The starting design is a 64-residue minibinder with three helices, and its target is an N-acetyltransferase domain-containing protein from Oscillatoriales. All structures and outcomes here are computed, and none has been confirmed by experiment.

Target sequence: MLAIRREAVDIVCPLIRGDYLFNPIEVTIKSPKSYRKAVYRIAQFFRREFDYDFAQYGYEGEENDPDCVAFLWIHPEAGARGKEFQVPCIGACCFRLRQSGYALQWIWIHPYFRRQGLLSEAWTKFRDRFGEFDVDRPLSDAMKAFLNKQSVGARHD

Starting design: SSDEDADAIIEAAVEFVEEHPEITKESVKEFEEILREKFGDVVDEDEVQELAYTLLFIVKLALR

Predicted complex (target, then binder):
Amino acid sequence: MLAIRREAVDIVCPLIRGDYLFNPIEVTIKSPKSYRKAVYRIAQFFRREFDYDFAQYGYEGEENDPDCVAFLWIHPEAGARGKEFQVPCIGACCFRLRQSGYALQWIWIHPYFRRQGLLSEAWTKFRDRFGEFDVDRPLSDAMKAFLNKQSVGARHD
Amino acid sequence: SSDEDADAIIEAAVEFVEEHPEITKESVKEFEEILREKFGDVVDEDEVQELAYTLLFIVKLALR
């Protein structure tokens, strides 16, 4: 409870609009600029947390990257609302096309929504979409534990 | 913002959520005006709407 108070003020989530939004939302260069800007804003949260110099996502002009497929998470209880209602985005990730296929370049989930199964639910969709893919570093301790569980379970099942 | 300012803003959001059981466009606009009136010196005007949505949704989840 105490941790939630400071982070709720310190992390101002970007907003998007849309009908029937379901997590995770695929975001490409064909997606609305507001969605791409939301991914960029969350890439800044990732950059800040892991101390990189630049956001690892571009949303405008020459920084658009057709080889990048991003995903966006909205607040889990904000979906299924009309276009007139804005919803906060609480996470994002980016997959980048490499020689060997797609790799998960980065992922960031708002601290209040970590450990709530958002990534687990999305991981099946990611495997269906991209097959087996590499995951770039750095990773949080929670992400390292998640990947270990996924690698063991997926390879034996 | 300072820890005291952050605590006051969160307390206002908690009080607001307790009195407004649903988050609607109308209730969010109402909370935006509270942020402007009571916290306008510490909250950027260009972030008021995003902060209002962020706080109300997170606080509502925390109070569940």
């Amino acid at each position: 409870m105490l941790a939630i108070r400071r982070e709720a003020v310190d992390i101002v989530c970007p907003l998007i609009r849309g009908d029937y939004l379901f997590n995770p939302i695929e975001v490409t260069i064909k997606s609305p600029k507001s969605y791409r800007k939301a991914v960029y804003r969350i890439a800044q949260f990732f950059r800040r947390e892991f101390d990189y110099d630049f956001a690892q996502y571009g949303y405008e002009g020459e920084e658009n990257d057709p080889d990048c497929v991003a995903f966006l998470w909205i607040h889990p209880e904000a979906g299924a609302r009309g276009k007139e209602f804005q919803v906060p985005c609480i996470g994002a990730c980016c997959f980048r096309l490499r020689q060997s296929g797609y790799a998960l370049q980065w992922i960031w989930i708002h601290p209040y929504f970590r450990r709530q199964g958002l990534l687990s639910e999305a991981w099946t969709k990611f495997r269906d979409r991209f097959g087996e893919f590499d995951v770039d570093r750095p990773l949080s301790d929670a992400m390292k534990a998640f990947l270990n569980k996924q690698s063991v379970g997926a390879r034996h099942d | 913002s300072s820890d005291e300012d952050a605590d006051a803003i969160i307390e206002a959001a908690v009080e607001f959520v307790e009195e407004h059981p649903e988050i609607t466009k109308e209730s969010v606009k109402e909370f935006e005006e509270i942020l402007r009136e009571k916290f306008g010196d510490v909250v950027d005007e260009d972030e008021v709407q995003e902060l209002a949505y962020t706080l109300l949704f997170i606080v509502k989840l925390a109070l569940r």

Helix 3 of the binder makes most of the contacts. Its E50 forms a salt bridge with target R41, Y53 lies against target L15, F85 and Q86, and F57, I58 and L61 cover a patch that includes target H75, Y112 and F113. Helix 1 reaches target R6 and V9, while helix 2 touches target E84 and F85.

A script picks the mutations. Each step is built on, and compared with, the parent sequence, meaning the best design so far.

## Step 1: positions 25, 51 and 55

The mutations are K25->N, L51->E and L55->R. K25 rests on target E84 and F85, L51 grazes target A8, V9 and V12, and L55 contacts target A8. If these changes are made, predicted binding is poorer. No reliable pose emerges, possibly because two new charges face a nonpolar stretch of the target.

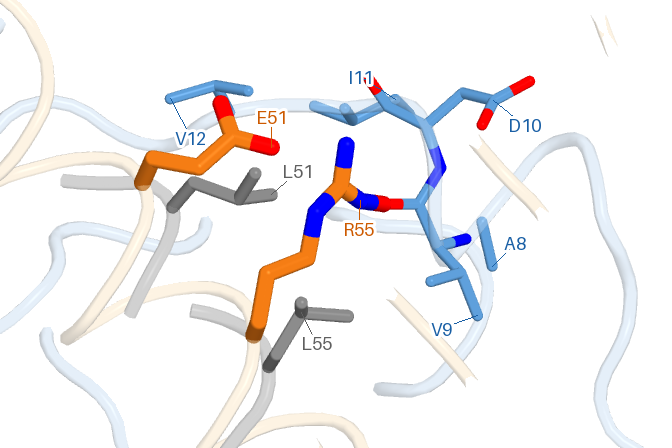
L55->R and L51->E near target A8, V9 and V12, with old side chains gray, new ones orange and target residues blue. In every panel, a dashed line is a polar contact in that particular model; only those that persist from model to model count as bonds in the text.

## Step 2: positions 23 and 53

I23->V alters a loop residue whose backbone hydrogen-bonds to target R81, and Y53->E replaces the ring lying on target L15, F85 and Q86. This variant is predicted to bind worse, and its placement is uncertain. Glutamate is probably a poor substitute for a broad aromatic surface, though the valine may contribute.

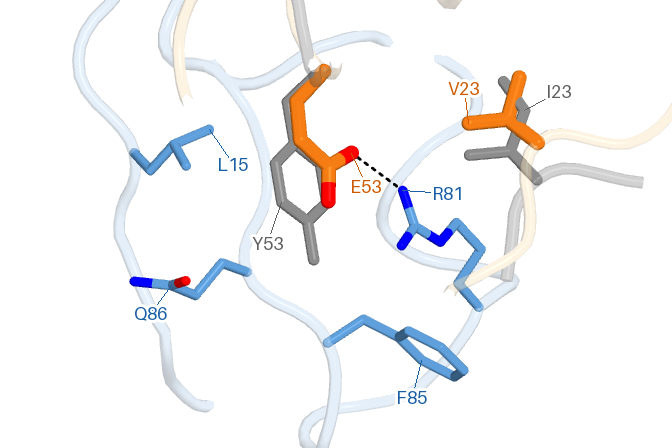
Y53->E and I23->V with target L15, R81, F85 and Q86.

## Step 3: positions 3 and 25

D3->N removes the charge paired with target R6, and K25->L replaces the lysine beside target E84 and F85. Carrying both, the binder is expected to bind about as well as the parent sequence, which stays. N3 has no lasting contact, and L25 keeps only target F85. Either the lost contacts matter little or the effects cancel.

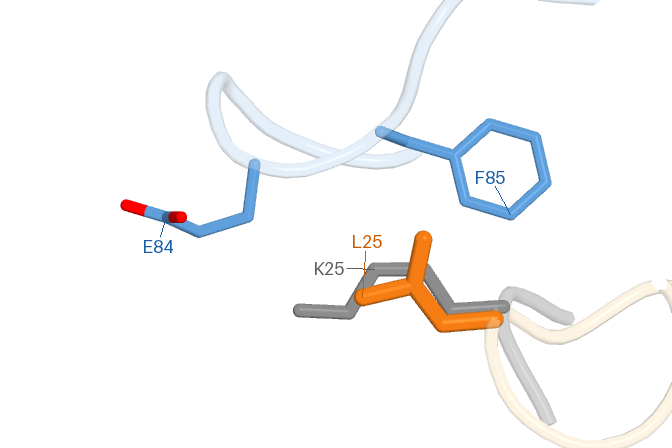
K25->L beside target E84 and F85.

## Step 4: positions 25 and 54

K25->E reverses the charge near target E84 and F85. T54->I replaces a threonine that touches target C13 and hydrogen-bonds to its backbone. With these changes, predicted binding is better, and the variant becomes the parent sequence.

E25 forms a salt bridge with target R17 and still touches F85. I54 gives up the hydrogen bond but lies against both target C13 and P88. The charge pair and the added nonpolar contact could each help.

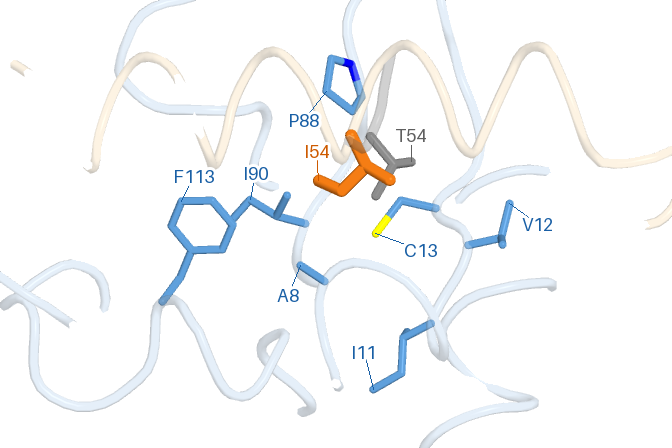
T54->I among target V12, C13, P88 and I90.

## Step 5: positions 53 and 54

Y53->F removes the hydroxyl from the ring on target L15, F85 and Q86, and I54->T reverts the residue on target C13 and P88. The variant is predicted to bind worse. F53 keeps the same partners, while T54 regains its hydrogen bond but loses the packing. This suggests that nonpolar contact is worth more at 54, although the missing hydroxyl at 53 may also matter.

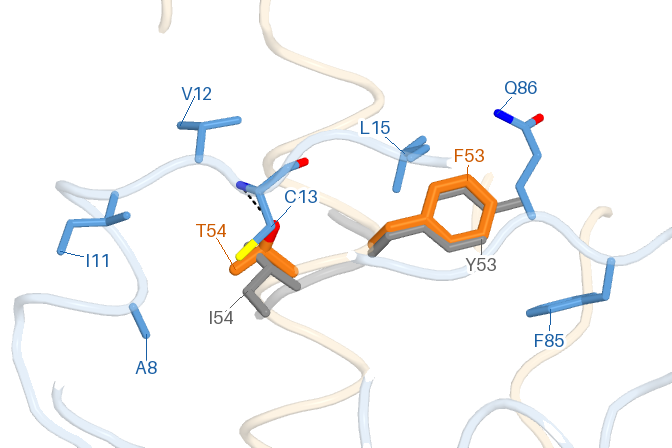
I54->T and Y53->F with target C13, L15, F85 and Q86.

## Step 6: positions 50 and 58

E50->D shortens the acid that lies across target V12 and L15 and pairs with R41. I58->K puts a charge where isoleucine meets target A8, Y112 and F113. Carrying these, the binder is expected to bind far worse than the parent sequence, and it has no dependable pose. Aspartate may fall short of the arginine, and burying lysine against aromatic rings is likely costly.

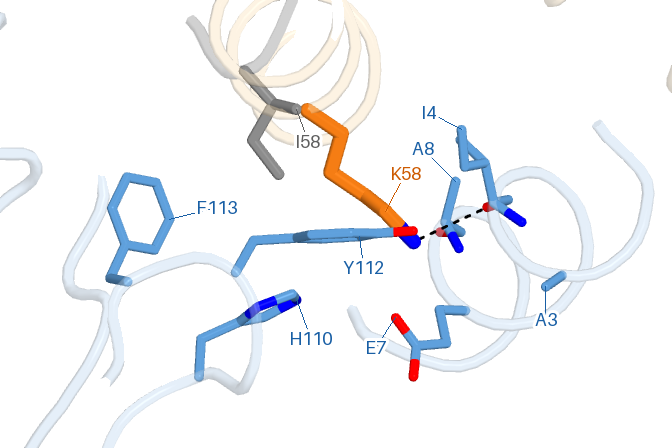
I58->K near target A8, Y112 and F113.

## Step 7: positions 47 and 58

E47->V changes a residue resting on target V12, and I58->V trims the contact with target A8, Y112 and F113. If both are made, predicted binding is poorer. V47 only brushes target V12, and V58 keeps the two rings but loses A8. Both valines seem to leave space unfilled.

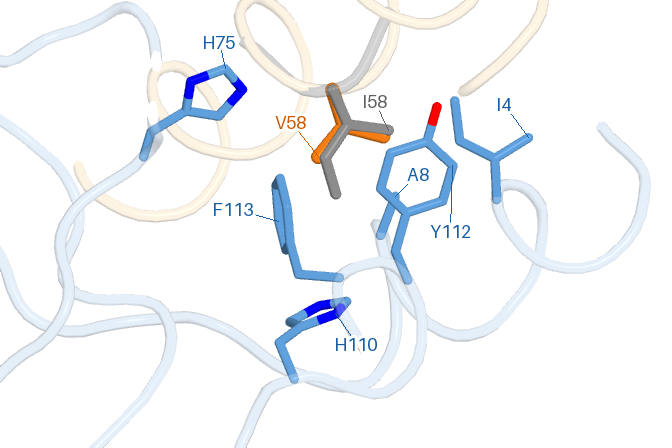
I58->V near target A8, Y112 and F113.

## Step 8: positions 55 and 62

L55->N replaces a leucine that now only skims target A8, and A62->M enlarges the residue on target I4. This variant is predicted to bind worse.

N55 touches target V9 and hydrogen-bonds to its backbone, and M62 reaches target L2, I4 and Y112. Binder D7 gains a salt bridge with target R6, while binder L51 loses target V9. These mostly added contacts do not explain the decline.

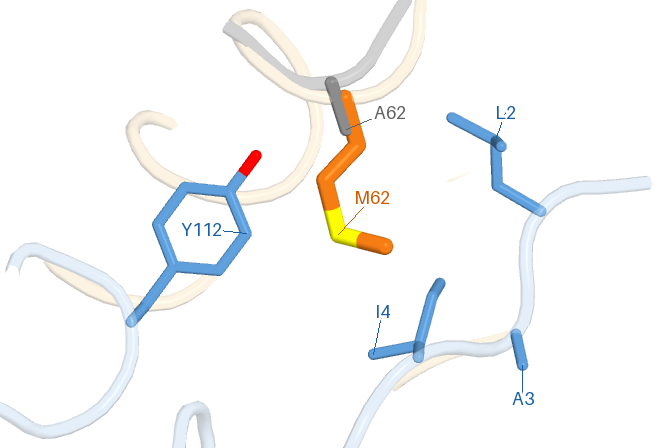
A62->M with target L2, I4 and Y112.

## Step 9: positions 23 and 50

I23->V changes the loop residue hydrogen-bonded to target R81, and E50->I replaces the acid on target V12, L15 and R41. Carrying the pair, the binder is expected to bind far worse than the parent sequence. No clear pose is found. Isoleucine cannot pair with the arginine, a plausible cause, though V23 has not been tested alone.

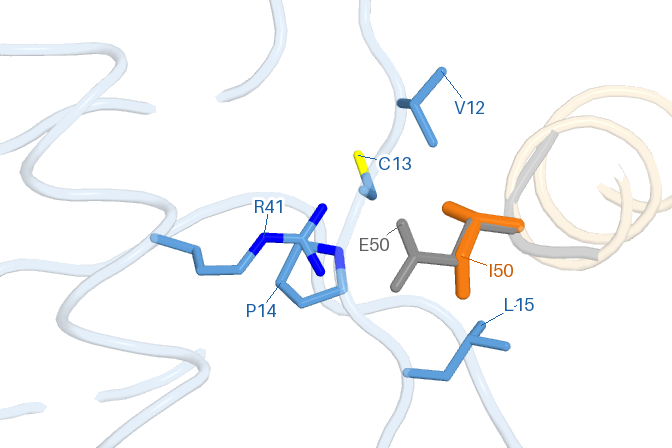
E50->I laid onto the earlier design's pose, with target V12, L15 and R41.

## Step 10: positions 50 and 58

E50->A cuts back the side chain reaching target V12, L15 and R41, and I58->E puts an acid against target A8, Y112 and F113. With these changes, predicted binding is far poorer and the placement is unreliable. The variant probably both loses a salt bridge and pushes a charge into a nonpolar patch.

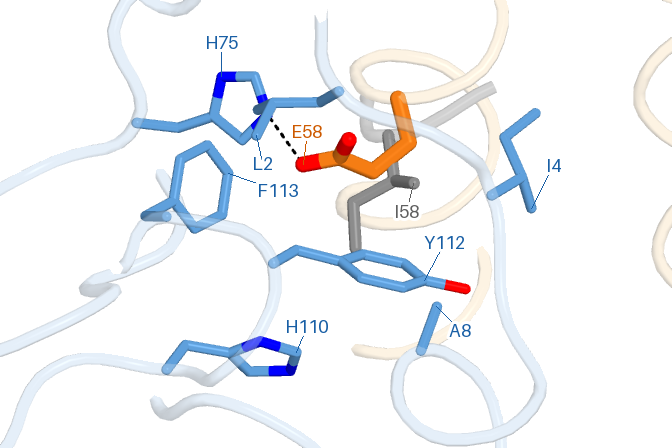
I58->E near target A8, Y112 and F113.

## Step 11: positions 47, 50 and 57

E47->D shortens the residue on target V12, and E50->F replaces the partner of target R41. F57->A removes a ring lying on target H75, A78, F85 and P88. The variant is predicted to bind far worse, with no trustworthy pose. Losing either the charge at 50 or the bulk at 57 could account for this.

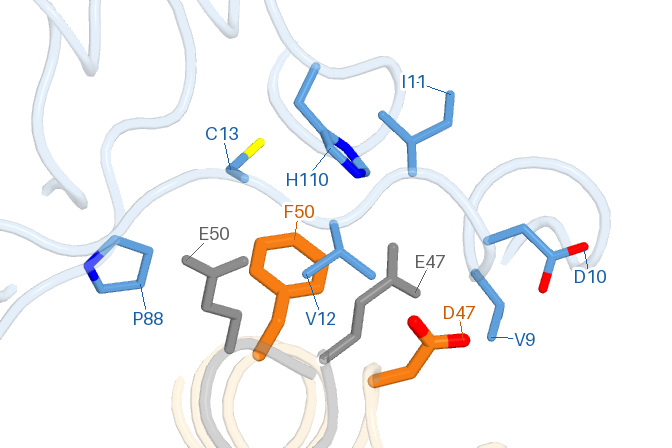
E50->F and E47->D with target V9, V12, C13 and P88.

## Step 12: positions 50 and 62

E50->I again removes the acid facing target R41, this time alongside A62->E at the contact with target I4. Carrying both, the binder is expected to bind far worse than the parent sequence, and its pose is unresolved. Every replacement of E50 so far has fared this way whatever accompanies it, which points to that glutamate.

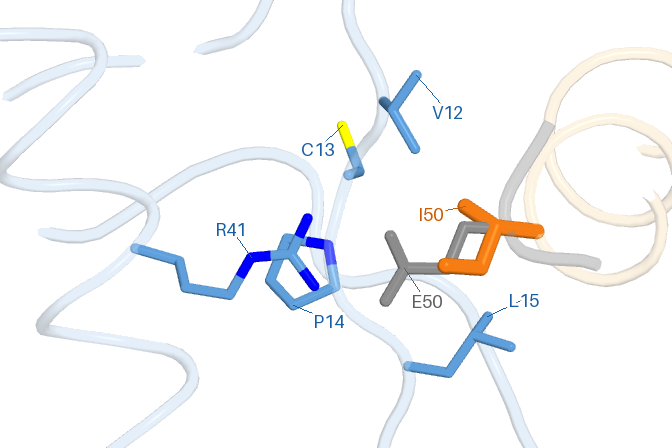
E50->I near target V12, L15 and R41.

## Step 13: positions 47 and 55

E47->D shortens the acid on target V12, and L55->I reshapes the residue that skims target A8. If both are made, predicted binding is better, and this variant becomes the parent sequence. D47 keeps target V12, while I55 now sits against target V9. Isoleucine branches closer to the backbone and may fit this spot more snugly, though the aspartate could share the credit.

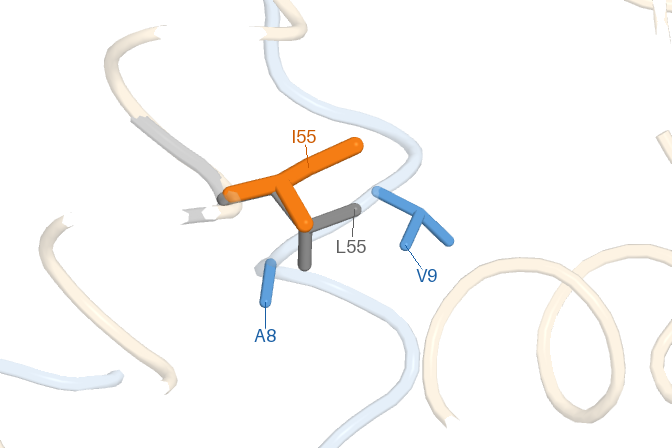
L55->I beside target A8 and V9.

## Step 14: positions 1, 49 and 55

S1->E replaces a serine hydrogen-bonded to target R6 and D10. Q49->S shortens the residue on target L15, and I55->F enlarges the one on target V9. This variant is predicted to bind far worse and cannot be placed reliably. The ring may crowd the valine, or the shorter residue at 49 may expose the leucine, but the causes cannot be separated.

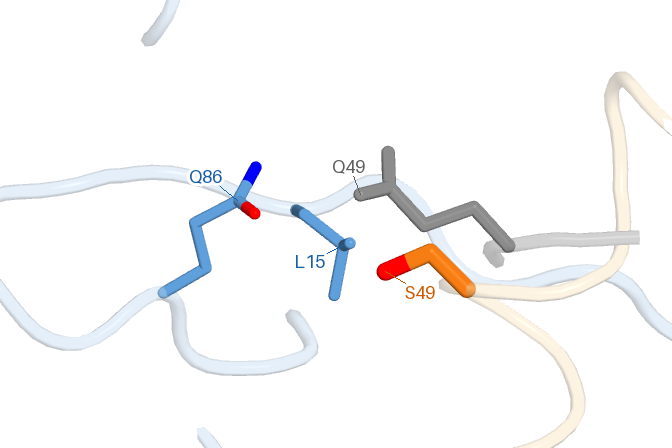
Q49->S near target L15 and Q86.

## Step 15: positions 47 and 50

D47->M changes the contact with target V12, and E50->W puts a large ring in place of the acid on target V12, L15 and R41. Carrying these, the binder is expected to bind far worse than the parent sequence. Again no convincing pose appears, suggesting that nonpolar bulk cannot stand in for the salt bridge.

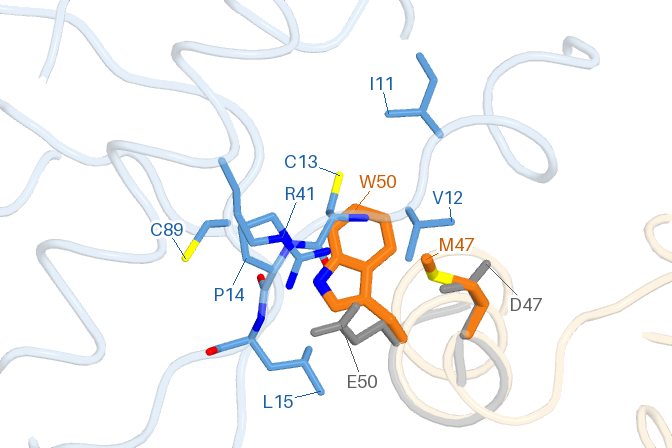
E50->W and D47->M laid onto the earlier design's pose, with target V12, L15 and R41.

## Step 16: positions 9, 57 and 62

I9->W enlarges a binder residue touching target V9, and A62->I enlarges the one on target I4. F57->N replaces the ring spanning target H75, A78, R81, F85 and P88. With all three, predicted binding is far poorer and the pose is uncertain. Asparagine, like alanine earlier, may offer too little nonpolar surface at 57, although crowding from the larger residues is also possible.

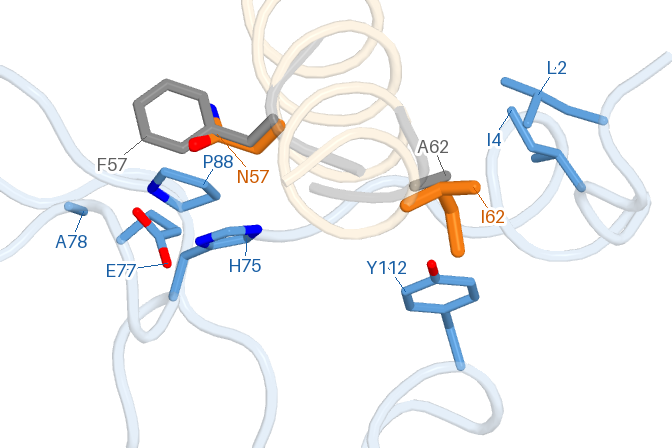
F57->N and A62->I laid onto the earlier design's pose, with target I4, H75, A78 and Y112.

## Step 17: positions 18, 57 and 62

E18->K changes a helix 1 residue with no lasting target contact. F57->L replaces the ring on target H75, A78, R81, F85 and P88, and A62->E lengthens the residue on target I4. The variant is predicted to bind far better and becomes the parent sequence.

K18 stays clear of the target. L57 nestles against target H75, E77, A78 and F113, while E62 lies along target L2, I4 and Y112 and hydrogen-bonds to the tyrosine. Elsewhere, binder S2 takes over from S1 in hydrogen-bonding to target R6, Y53 reaches target P88, and K60 hydrogen-bonds to the backbone of target E77. Binder A6 loses target R6, and I23 loses target R81.

Leucine may let helix 3 settle differently while staying nonpolar. Glutamate adds a hydrogen bond that methionine did not make in step 8, and its success here further implicates E50->I in step 12. No single mutation can be credited.

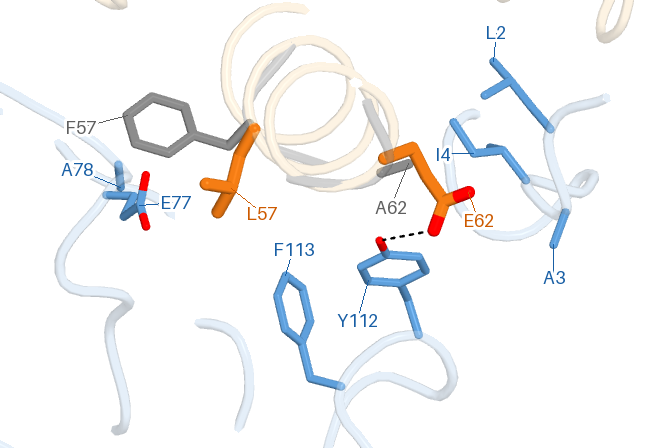
F57->L and A62->E with target L2, I4, E77, Y112 and F113.

## The resulting design

The best design overall is the step 17 variant, carrying E18->K, K25->E, E47->D, T54->I, L55->I, F57->L and A62->E. Its interface is confidently modelled, and it is predicted to bind far better than the start.

Final sequence: SSDEDADAIIEAAVEFVKEHPEITEESVKEFEEILREKFGDVVDEDDVQELAYIILLIVKLELR

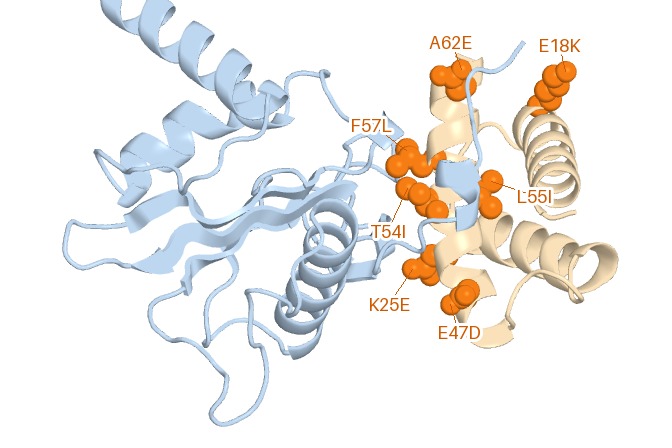
The whole final complex, with the target pale blue, the binder pale orange and side chains that differ from the start as orange spheres.

## What this target wants

The predictions favor a binder whose helix 3 has a nonpolar core flanked by charged contacts. The clearest signal is glutamate at 50, facing target R41: every substitute, even aspartate, appears only in variants with far poorer predicted binding.

The favored core has tyrosine at 53 on target L15, isoleucine at 54 on target C13 and P88, and isoleucine at 55 on target V9. Leucine at 57 and isoleucine at 58 continue it toward target H75, Y112 and F113. At the edges, the best design has glutamate at 25 for target R17, aspartate at 47 on target V12, and glutamate at 62 for target Y112.

The predictions argue against charges in that core, small or polar residues at 57, a shorter side chain at 58 and an aromatic ring at 55. Because mutations always come in groups, each of these preferences remains an inference.